# Shaping an antibody against a bacterial STAS domain

The starting design is an antibody Fv, made of a heavy chain (HC) and a light chain (LC), that sits across loops and helices of a bacterial STAS domain-containing protein. Every structure here is computed, and every binding outcome is inferred from those models rather than measured.

Target sequence: MSEEFSLTHQVDDTVLIIRTNGYLNDLGAEQVDEICSEHLEKSINKIVINLEQSPLINSIGISILIGVIEAIEESEGALAFTNLTPTNRKTFEMMGLLQFAQPFDKEEEAVAKFKG

Starting design: VH: EVQLVESGAEVKKPGSSVKVSCKASGYDFLDYAHHWVRQAPGQGLEWMGGIIPLRGFTYYAQKFQGRVTITADESTSTAYMELSSLRSEDTAVYYCARSEYDDFGILDVWGQGTTVTVSS VL: QSALTQPASVSGSLGQSVTISCTGTSSDVGANMDVSWYQQHPGKAPNLMIYEDERQSGVSNRFSGSKSGNTASLTISGLQAEDEADYYCSSEIQVLLQVFGGGTKLTVL

Modelled complex:
């Protein structure tokens, strides 16, 4: 049986770190959106999303992540994606996600940037 | 009134190329992705590739990578699929289809299909 | 090598119900896949019937879609002669990239 989508999250100082596992379709990306919204309400607006365990994302997942980017931008926050596959990096670039969100190879790099 | 109309049937020799057109009407062409799906006689549906015209962004099924080129012309609201180095197993009906603006998994409108026959 | 598996054929008598399954065979596309269902009569283009559990405009309420685990199902109740066709499931496994099941031929007895 396939593993269901899951995520873990933590706040390290003032940086929210989200680590996803599984398929980022509508159901998966909605969970990311929910966690982001909850933390934005608490004025935690520096967010790192680690996609190492989520190599697949469909068009609905992308659309939801664009909405997340917009919400973070409205809060004057910052968003990073880490561990993008080459395919996902190309997709994110061409669909405009990397115009605002910054890609990093590793989670630690993004967290260090946002803490600094 | 939303429709996709494909170009007419073609008979081709092995080693040649074919280019099928798919003219859209009744909607804003840039708001949709367009796909090409083929079906060999007695066989199932096989996705070949797609294009997002607004972004100029294409993906191809690996089986067809290097032989297929999908393009779009906004001014005529027309998508094109060109398949080169034709073989007899490329004999099929070639469909174009569009997908929803923010959910490319919903192929809600299909062309009538173009029969391409590859024979010596 | 399809990530979606369908039975090659199903049959039912007029007025009965049948269910056509579509099972994700990749660990990455299992229980969360979003599935579309297409009907194709001989010599015709495929026609979108259902996305997930939502019927498209003009589709009879005899058709319903459901999902349990890594299997999506198309159920056709009150079978009629015109339901005899090929049925395909599909899913977008990456942006733009579609996968179709192998198709199921429905025979109405």
């Amino acid at each position: 049986m396939s593993e269901e989508f899951s995520l873990t999250h933590q706040v390290d100082d003032t940086v929210l770190i989200i680590r996803t596992n599984g398929y980022l379709n509508d159901l998966g990306a909605e969970q990311v959106d929910e966690i982001c919204s909850e933390h934005l309400e608490k004025s935690i607006n520096k967010i790192v999303i680690n996609l190492e365990q989520s190599p697949l994302i469909n068009s609905i997942g992308i659309s939801i992540l664009i909405g997340v980017i917009e919400a973070i931008e409205e809060s004057e926050g910052a968003l990073a994606f880490t561990n993008l596959t080459p395919t996902n990096r190309k997709t994110f670039e061409m669909m405009g996600l990397l115009q605002f969100a910054q890609p990093f190879d590793k989670e630690e790099e993004a967290v260090a940037k946002f803490k600094g | 009134e939303v429709q996709l109309v494909e170009s007419g049937a073609e008979v081709k020799k092995p080693g040649s190329s074919v280019k099928v057109s798919c003219k859209a009407s009744g909607y804003d062409f840039l708001d949709y992705a367009h796909h090409w799906v083929r079906q060999a006689p007695g066989q199932g549906l096989e996705w070949m590739g797609g294009i997002i015209p607004l972004r100029g962004f294409t993906y191809y099924a690996q089986k067809f990578q290097g032989r297929v080129t999908i393009t779009a012309d906004e001014s005529t609201s027309t998508a094109y699929m060109e398949l080169s180095s034709l073989r007899s197993e490329d004999t099929a009906v070639y469909y174009c289809a569009r997908s929803e603006y923010d959910d490319f998994g919903i192929l809600d409108v299909w062309g009538q299909g173009t029969t391409v026959t590859v024979s010596s | 090598q399809s990530a979606l598996t369908q039975p090659a054929s199903v049959s039912g008598s007029l007025g009965q119900s049948v269910t056509i399954s579509c099972t994700g065979t990749s660990s990455d596309v299992g229980a969360n896949m979003d599935v579309s269902w297409y009907q194709q009569h001989p010599g015709k283009a495929p026609n979108l019937m259902i996305y997930e559990d939502e019927r498209q405009s003009g589709v009879s309420n005899r058709f319903s879609g459901s999902k349990s685990g890594n299997t999506a199902s198309l159920t056709i109740s009150g079978l009629q002669a015109e339901d005899e066709a090929d049925y395909y499931c599909s899913s977008e496994i990456q942006v733009l990239l579609q996968v179709f099941g192998g198709g199921t031929k429905l025979t109405v007895l």

Residues are numbered sequentially along each chain. In CDR-L3, LC Glu92 hydrogen-bonds to target Tyr23 and Ser59, while LC Val95 pairs backbones with target Ile57. In CDR-L1, LC Asn32 makes a backbone hydrogen bond to target Asn25, and LC Asp34 lies near target Asp26. CDR-H3 covers target Ser59 and Ile60, and CDR-H2 rests on the target helix carrying Thr91, Met94 and Met95.

Each variant is built on the best design so far, called the template, and compared with it.

## HC Y101W, HC D103N and LC Q94R

What do HC Y101W, HC D103N and LC Q94R do together?

Predicted binding is improved, and this variant becomes the template. LC Arg94 keeps glutamine's contact with target Leu56 and also reaches Thr87. HC Asn103 touches target Ile60 more lightly than aspartate does, and HC Trp101, like the tyrosine, has no steady partner. New backbone hydrogen bonds join HC Asp102 to target Ser63 and LC Ile93 to target Tyr23. No single change can take the credit.

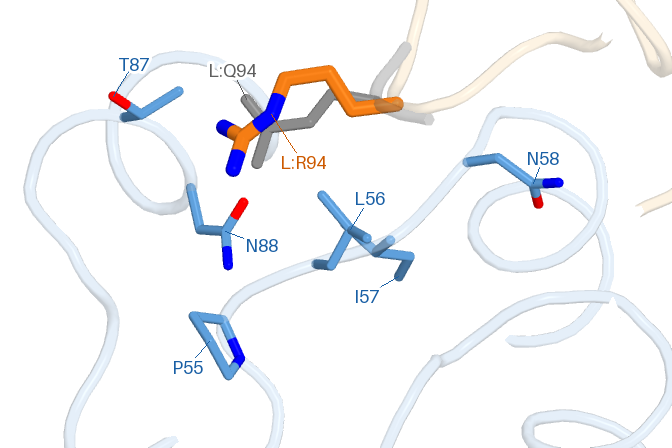
LC Q94R is shown near target Leu56 and Thr87, with the old side chain gray, the new one orange and target residues blue. Here and below, any dashes link polar atoms that lie close in one sampled model; the text follows the consensus of the predictions, so the two can differ.

## HC R55F, HC T58I and HC F104L

How does the design fare with HC R55F, T58I and F104L?

It ranks higher, and all three changes carry forward. HC Arg55 packs against target Met94 and hydrogen-bonds to its backbone, whereas Phe55 lies against Met95, a plausible hydrophobic match. HC Leu104 keeps the contacts with target Ser59 but leaves Met95, and HC position 58 stays off the interface. HC Trp101 now settles against target Ile66 and Met95, although the backbone bonds just gained are lost.

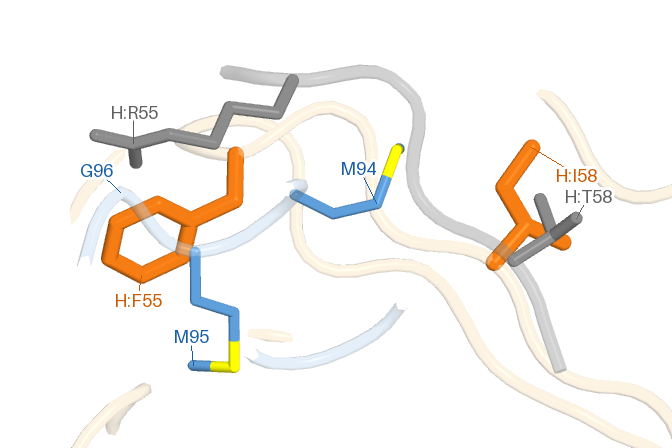
HC R55F and T58I appear with target Met94, Met95 and Gly96.

## HC L104T, LC E92H and LC R94V

What follows from combining HC L104T with LC E92H and R94V?

Predicted binding is sharply reduced, so the template stays. LC His92 loses glutamate's hydrogen bonds to the side chain and backbone of target Ser59, and LC Val95 no longer pairs with target Ile57. HC Thr104 adds a bond to Ser59, while LC position 94 makes only light contact either way. Disruption of the CDR-L3 network is the likeliest cause, though no change is isolated.

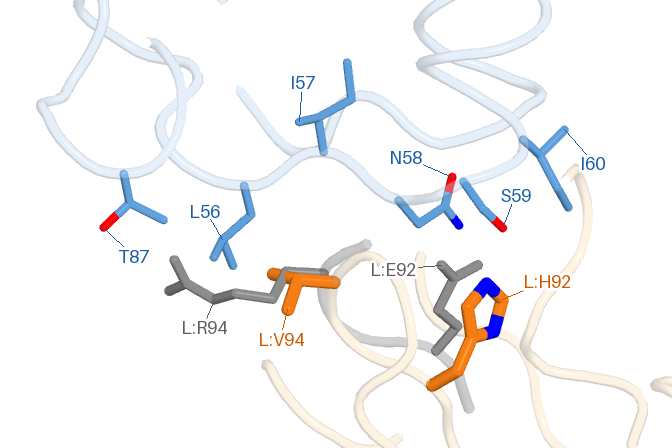
LC E92H and R94V are drawn beside target Leu56 through Ile60 and Thr87.

## HC F55W, HC D102N and LC E92D

Where do HC F55W, HC D102N and LC E92D leave the design?

It ranks far lower and is dropped. The model cannot place this variant reliably, so its contacts are unknown. Aspartate at LC 92 keeps the charge but may be too short to reach target Ser59. A bulkier HC Trp55 beside target Met95, or HC Asn102, could also contribute.

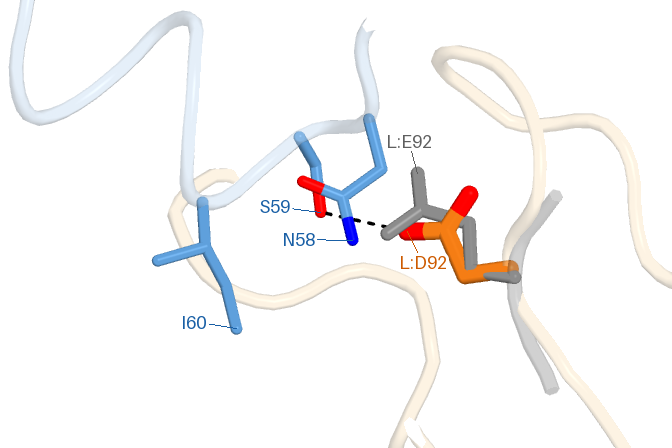
LC E92D is shown with target Asn58, Ser59 and Ile60.

## LC D34N

What does LC D34N do alone?

It is predicted to stabilize the complex and joins the template. LC Asp34 hydrogen-bonds to target Asn25 and Asn58 but sits near the negative charge of Asp26. Asparagine keeps those bonds, adds one to Asp26 and packs against target Ile60. A neutral amide of similar size apparently turns a repelling neighbour into a partner.

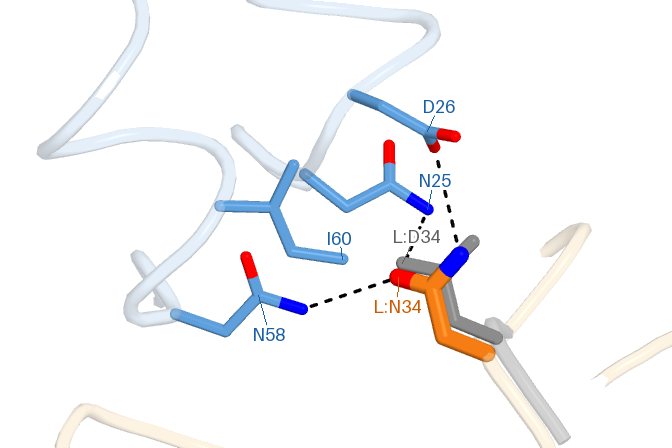
LC D34N sits among target Asn25, Asp26, Asn58 and Ile60.

## HC F57I

How does HC F57I compare?

Predicted binding is essentially unchanged, and phenylalanine stays. The ring lies on target Thr91 and Met94, while isoleucine covers Met94 and Met95, and HC Tyr59 gains a hydrogen bond to Thr91. This helix face seems to accept either hydrophobic shape.

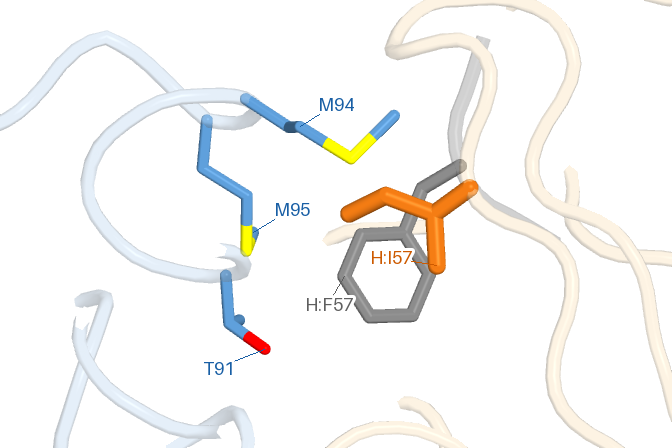
HC F57I faces target Thr91, Met94 and Met95.

## LC N34Y

What happens with LC N34Y?

The variant is expected to be a much weaker binder and is set aside. Tyrosine still hydrogen-bonds to target Asp26 and packs against it and Asn25, but loses the bonds to Asn25 and Asn58 and the contact with Ile60. The ring is probably too large for this polar network.

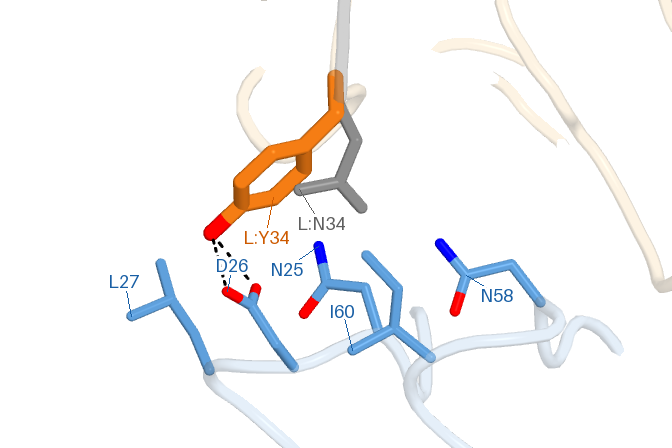
LC N34Y appears with target Asn25, Asp26, Leu27, Asn58 and Ile60.

## HC F57I, HC N103W and LC M33S

What if HC F57I comes with HC N103W and LC M33S?

This combination ranks lower and is not kept. HC Ile57 behaves as it does alone, HC Trp103 retains asparagine's contact with target Ile60, and LC Ser33 loses only a glancing touch on target Asn25. Since F57I alone is neutral, suspicion falls on the other changes, but the contacts offer no clear explanation.

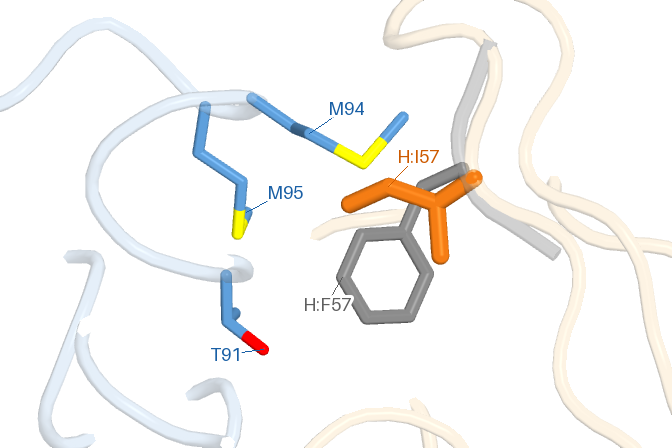
HC F57I is drawn against target Thr91, Met94 and Met95.

## HC G56T, HC D102W and LC I93L

What is the effect of HC G56T, HC D102W and LC I93L?

The variant ranks about level with the template, which stays. LC Leu93 firms up isoleucine's light contacts, making a backbone hydrogen bond to target Tyr23 and packing against Leu56. Both HC positions only skim the target before and after. The added contacts bring no evident net gain.

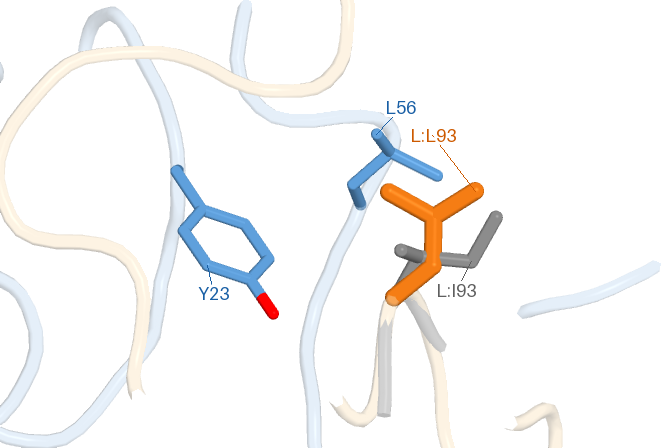
LC I93L is shown with target Tyr23 and Leu56.

## LC N34P

How does the complex respond to LC N34P?

The change is predicted to destabilize it, so asparagine remains. Proline merely brushes target Tyr23, Asn25 and Asn58. It has no hydrogen-bond donor, and losing the bonds to Asn25, Asp26 and Asn58 probably explains the drop.

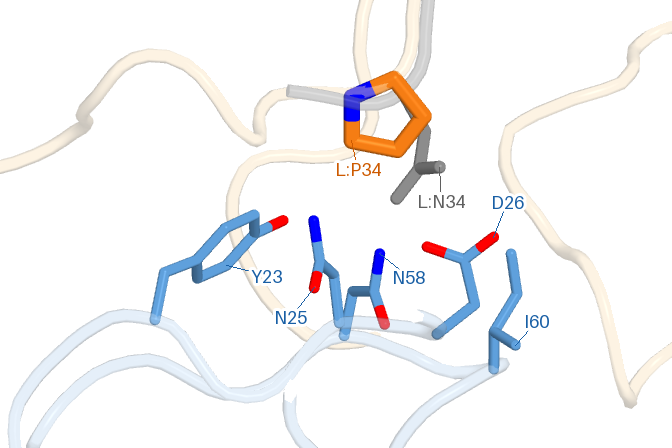
LC N34P appears near target Tyr23, Asn25, Asp26, Asn58 and Ile60.

## HC D102S

What comes of HC D102S?

Predicted binding holds steady, and the change is not adopted. Aspartate grazes target Ser59, Ile60 and Ser63, while serine makes a backbone hydrogen bond to Ser63. The negative charge here appears dispensable.

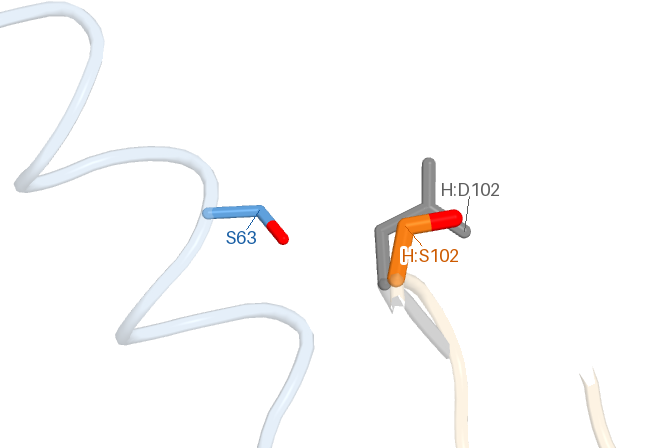
HC D102S is drawn beside target Ser63.

## HC W101G, LC V29M and LC G30S

How do HC W101G, LC V29M and LC G30S play out?

They leave the ranking about the same, and the template stands. HC Gly101 gives up tryptophan's packing on target Ile66 and Met95. Both LC positions lose a faint touch on target Ser2, and LC Ser30 now rests against Tyr23. Either the tryptophan contributes little or the other changes offset its loss.

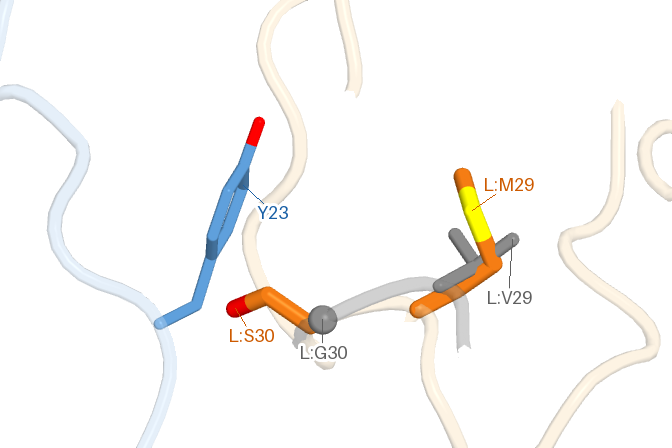
LC G30S and V29M are shown with target Tyr23.

## HC N103T

Where does HC N103T rank?

It ranks alongside the template, which keeps asparagine. Packing against target Ile60 fades to a light touch on Ser59 and Ile60, suggesting that this contact matters little.

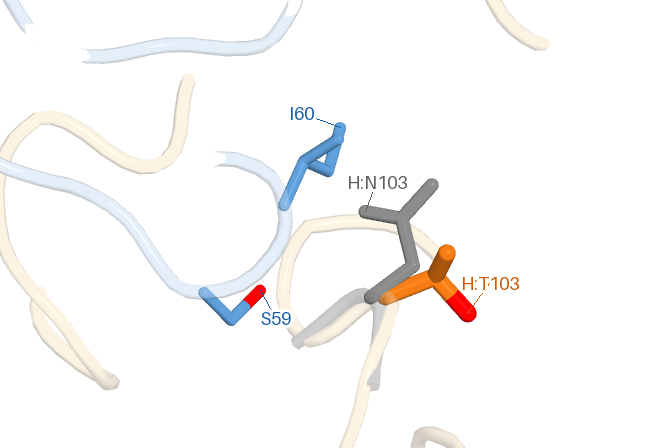
HC N103T appears next to target Ser59 and Ile60.

## HC N103S, LC A31T and LC M33G

What do HC N103S, LC A31T and LC M33G produce?

The result is expected to be a weaker binder and is discarded. HC Ser103 loosens from target Ile60, but so does the tolerated threonine. LC Thr31 loses alanine's faint contacts with the target's N-terminus, and LC Gly33, like methionine, skims target Tyr23 and Asn25. The contacts explain little, although LC Met33 may help shape its loop.

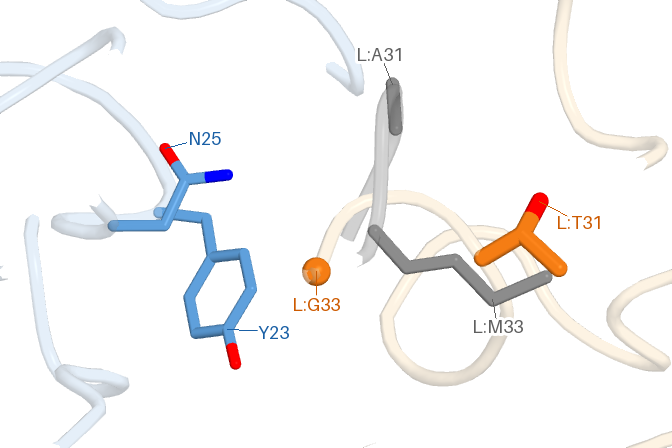
LC A31T and M33G are shown near target Tyr23 and Asn25, with the old binder laid onto the new pose.

## HC F55Y, HC L104D and LC L97V

What about HC F55Y, HC L104D and LC L97V?

Predicted binding is reduced, and the template is retained. HC Tyr55 still lies on target Met95, and LC position 97 stays out of contact. HC Asp104 trades leucine's packing and backbone bond at target Ser59 for a bond to Asn58 and contact with Ile60, while LC Asn34 loses its bond to target Asn25. The new charge may disturb the neighbouring network, though it is not tested alone.

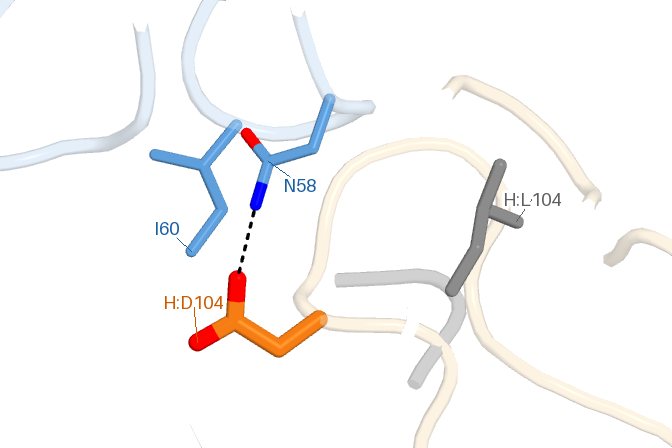
HC L104D is drawn with target Asn58 and Ile60, with the old binder overlaid on the new pose.

## LC G30V

What does LC G30V bring?

Predicted binding is about the same, so glycine stays. Valine exchanges a faint touch on target Ser2 for packing against Tyr23, which seems to add little.

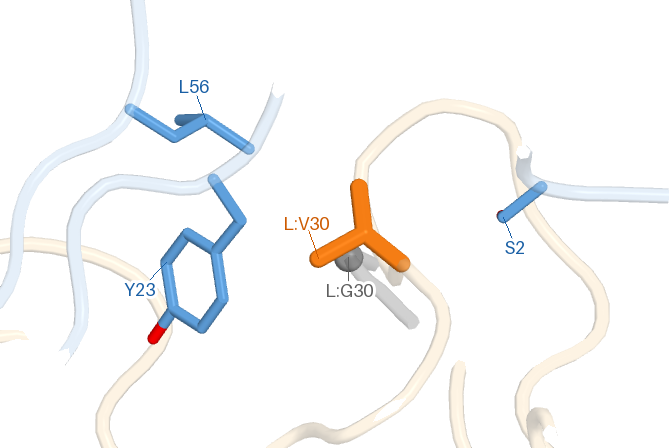
LC G30V appears with target Ser2, Tyr23 and Leu56.

## The resulting design

The best design carries HC R55F, T58I, Y101W, D103N and F104L with LC D34N and Q94R. It ranks far higher than the start, and its interface is modelled with confidence.

Final sequence: VH: EVQLVESGAEVKKPGSSVKVSCKASGYDFLDYAHHWVRQAPGQGLEWMGGIIPLFGFIYYAQKFQGRVTITADESTSTAYMELSSLRSEDTAVYYCARSEWDNLGILDVWGQGTTVTVSS VL: QSALTQPASVSGSLGQSVTISCTGTSSDVGANMNVSWYQQHPGKAPNLMIYEDERQSGVSNRFSGSKSGNTASLTISGLQAEDEADYYCSSEIRVLLQVFGGGTKLTVL

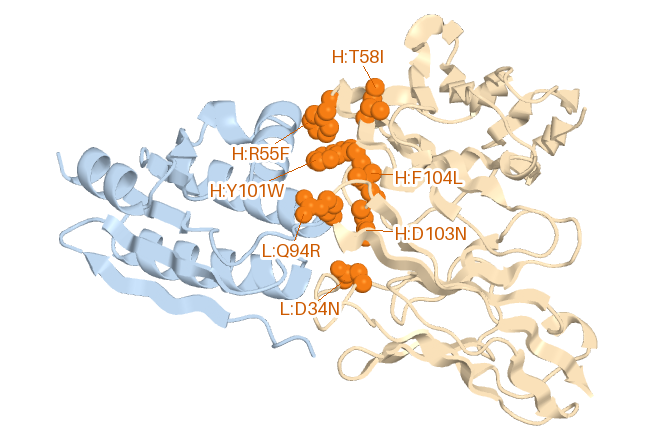
The whole final complex shows the target in pale blue and the binder in pale orange, with side chains that differ from the start as orange spheres.

## What does this target want from a binder?

The predictions favor a precise polar centre. The clearest case is LC 34, where asparagine links target Asn25, Asp26 and Asn58, and an acid, a bulky ring and proline all rank lower. They also favor keeping LC Glu92 on target Ser59 and LC Val95 paired with target Ile57, although that evidence comes from combined changes.

Beside this centre, the favored design uses hydrophobic side chains: HC Leu104 over target Ser59, HC Phe55 on Met95, and phenylalanine at HC 57 on Met94, where isoleucine does about as well. HC 102 accepts serine, HC 103 threonine and LC 30 valine, and extra contacts at the edge bring no predicted gain.

More tentatively, the predictions argue against histidine or aspartate at LC 92, an acid at HC 104, and small replacements for LC Met33.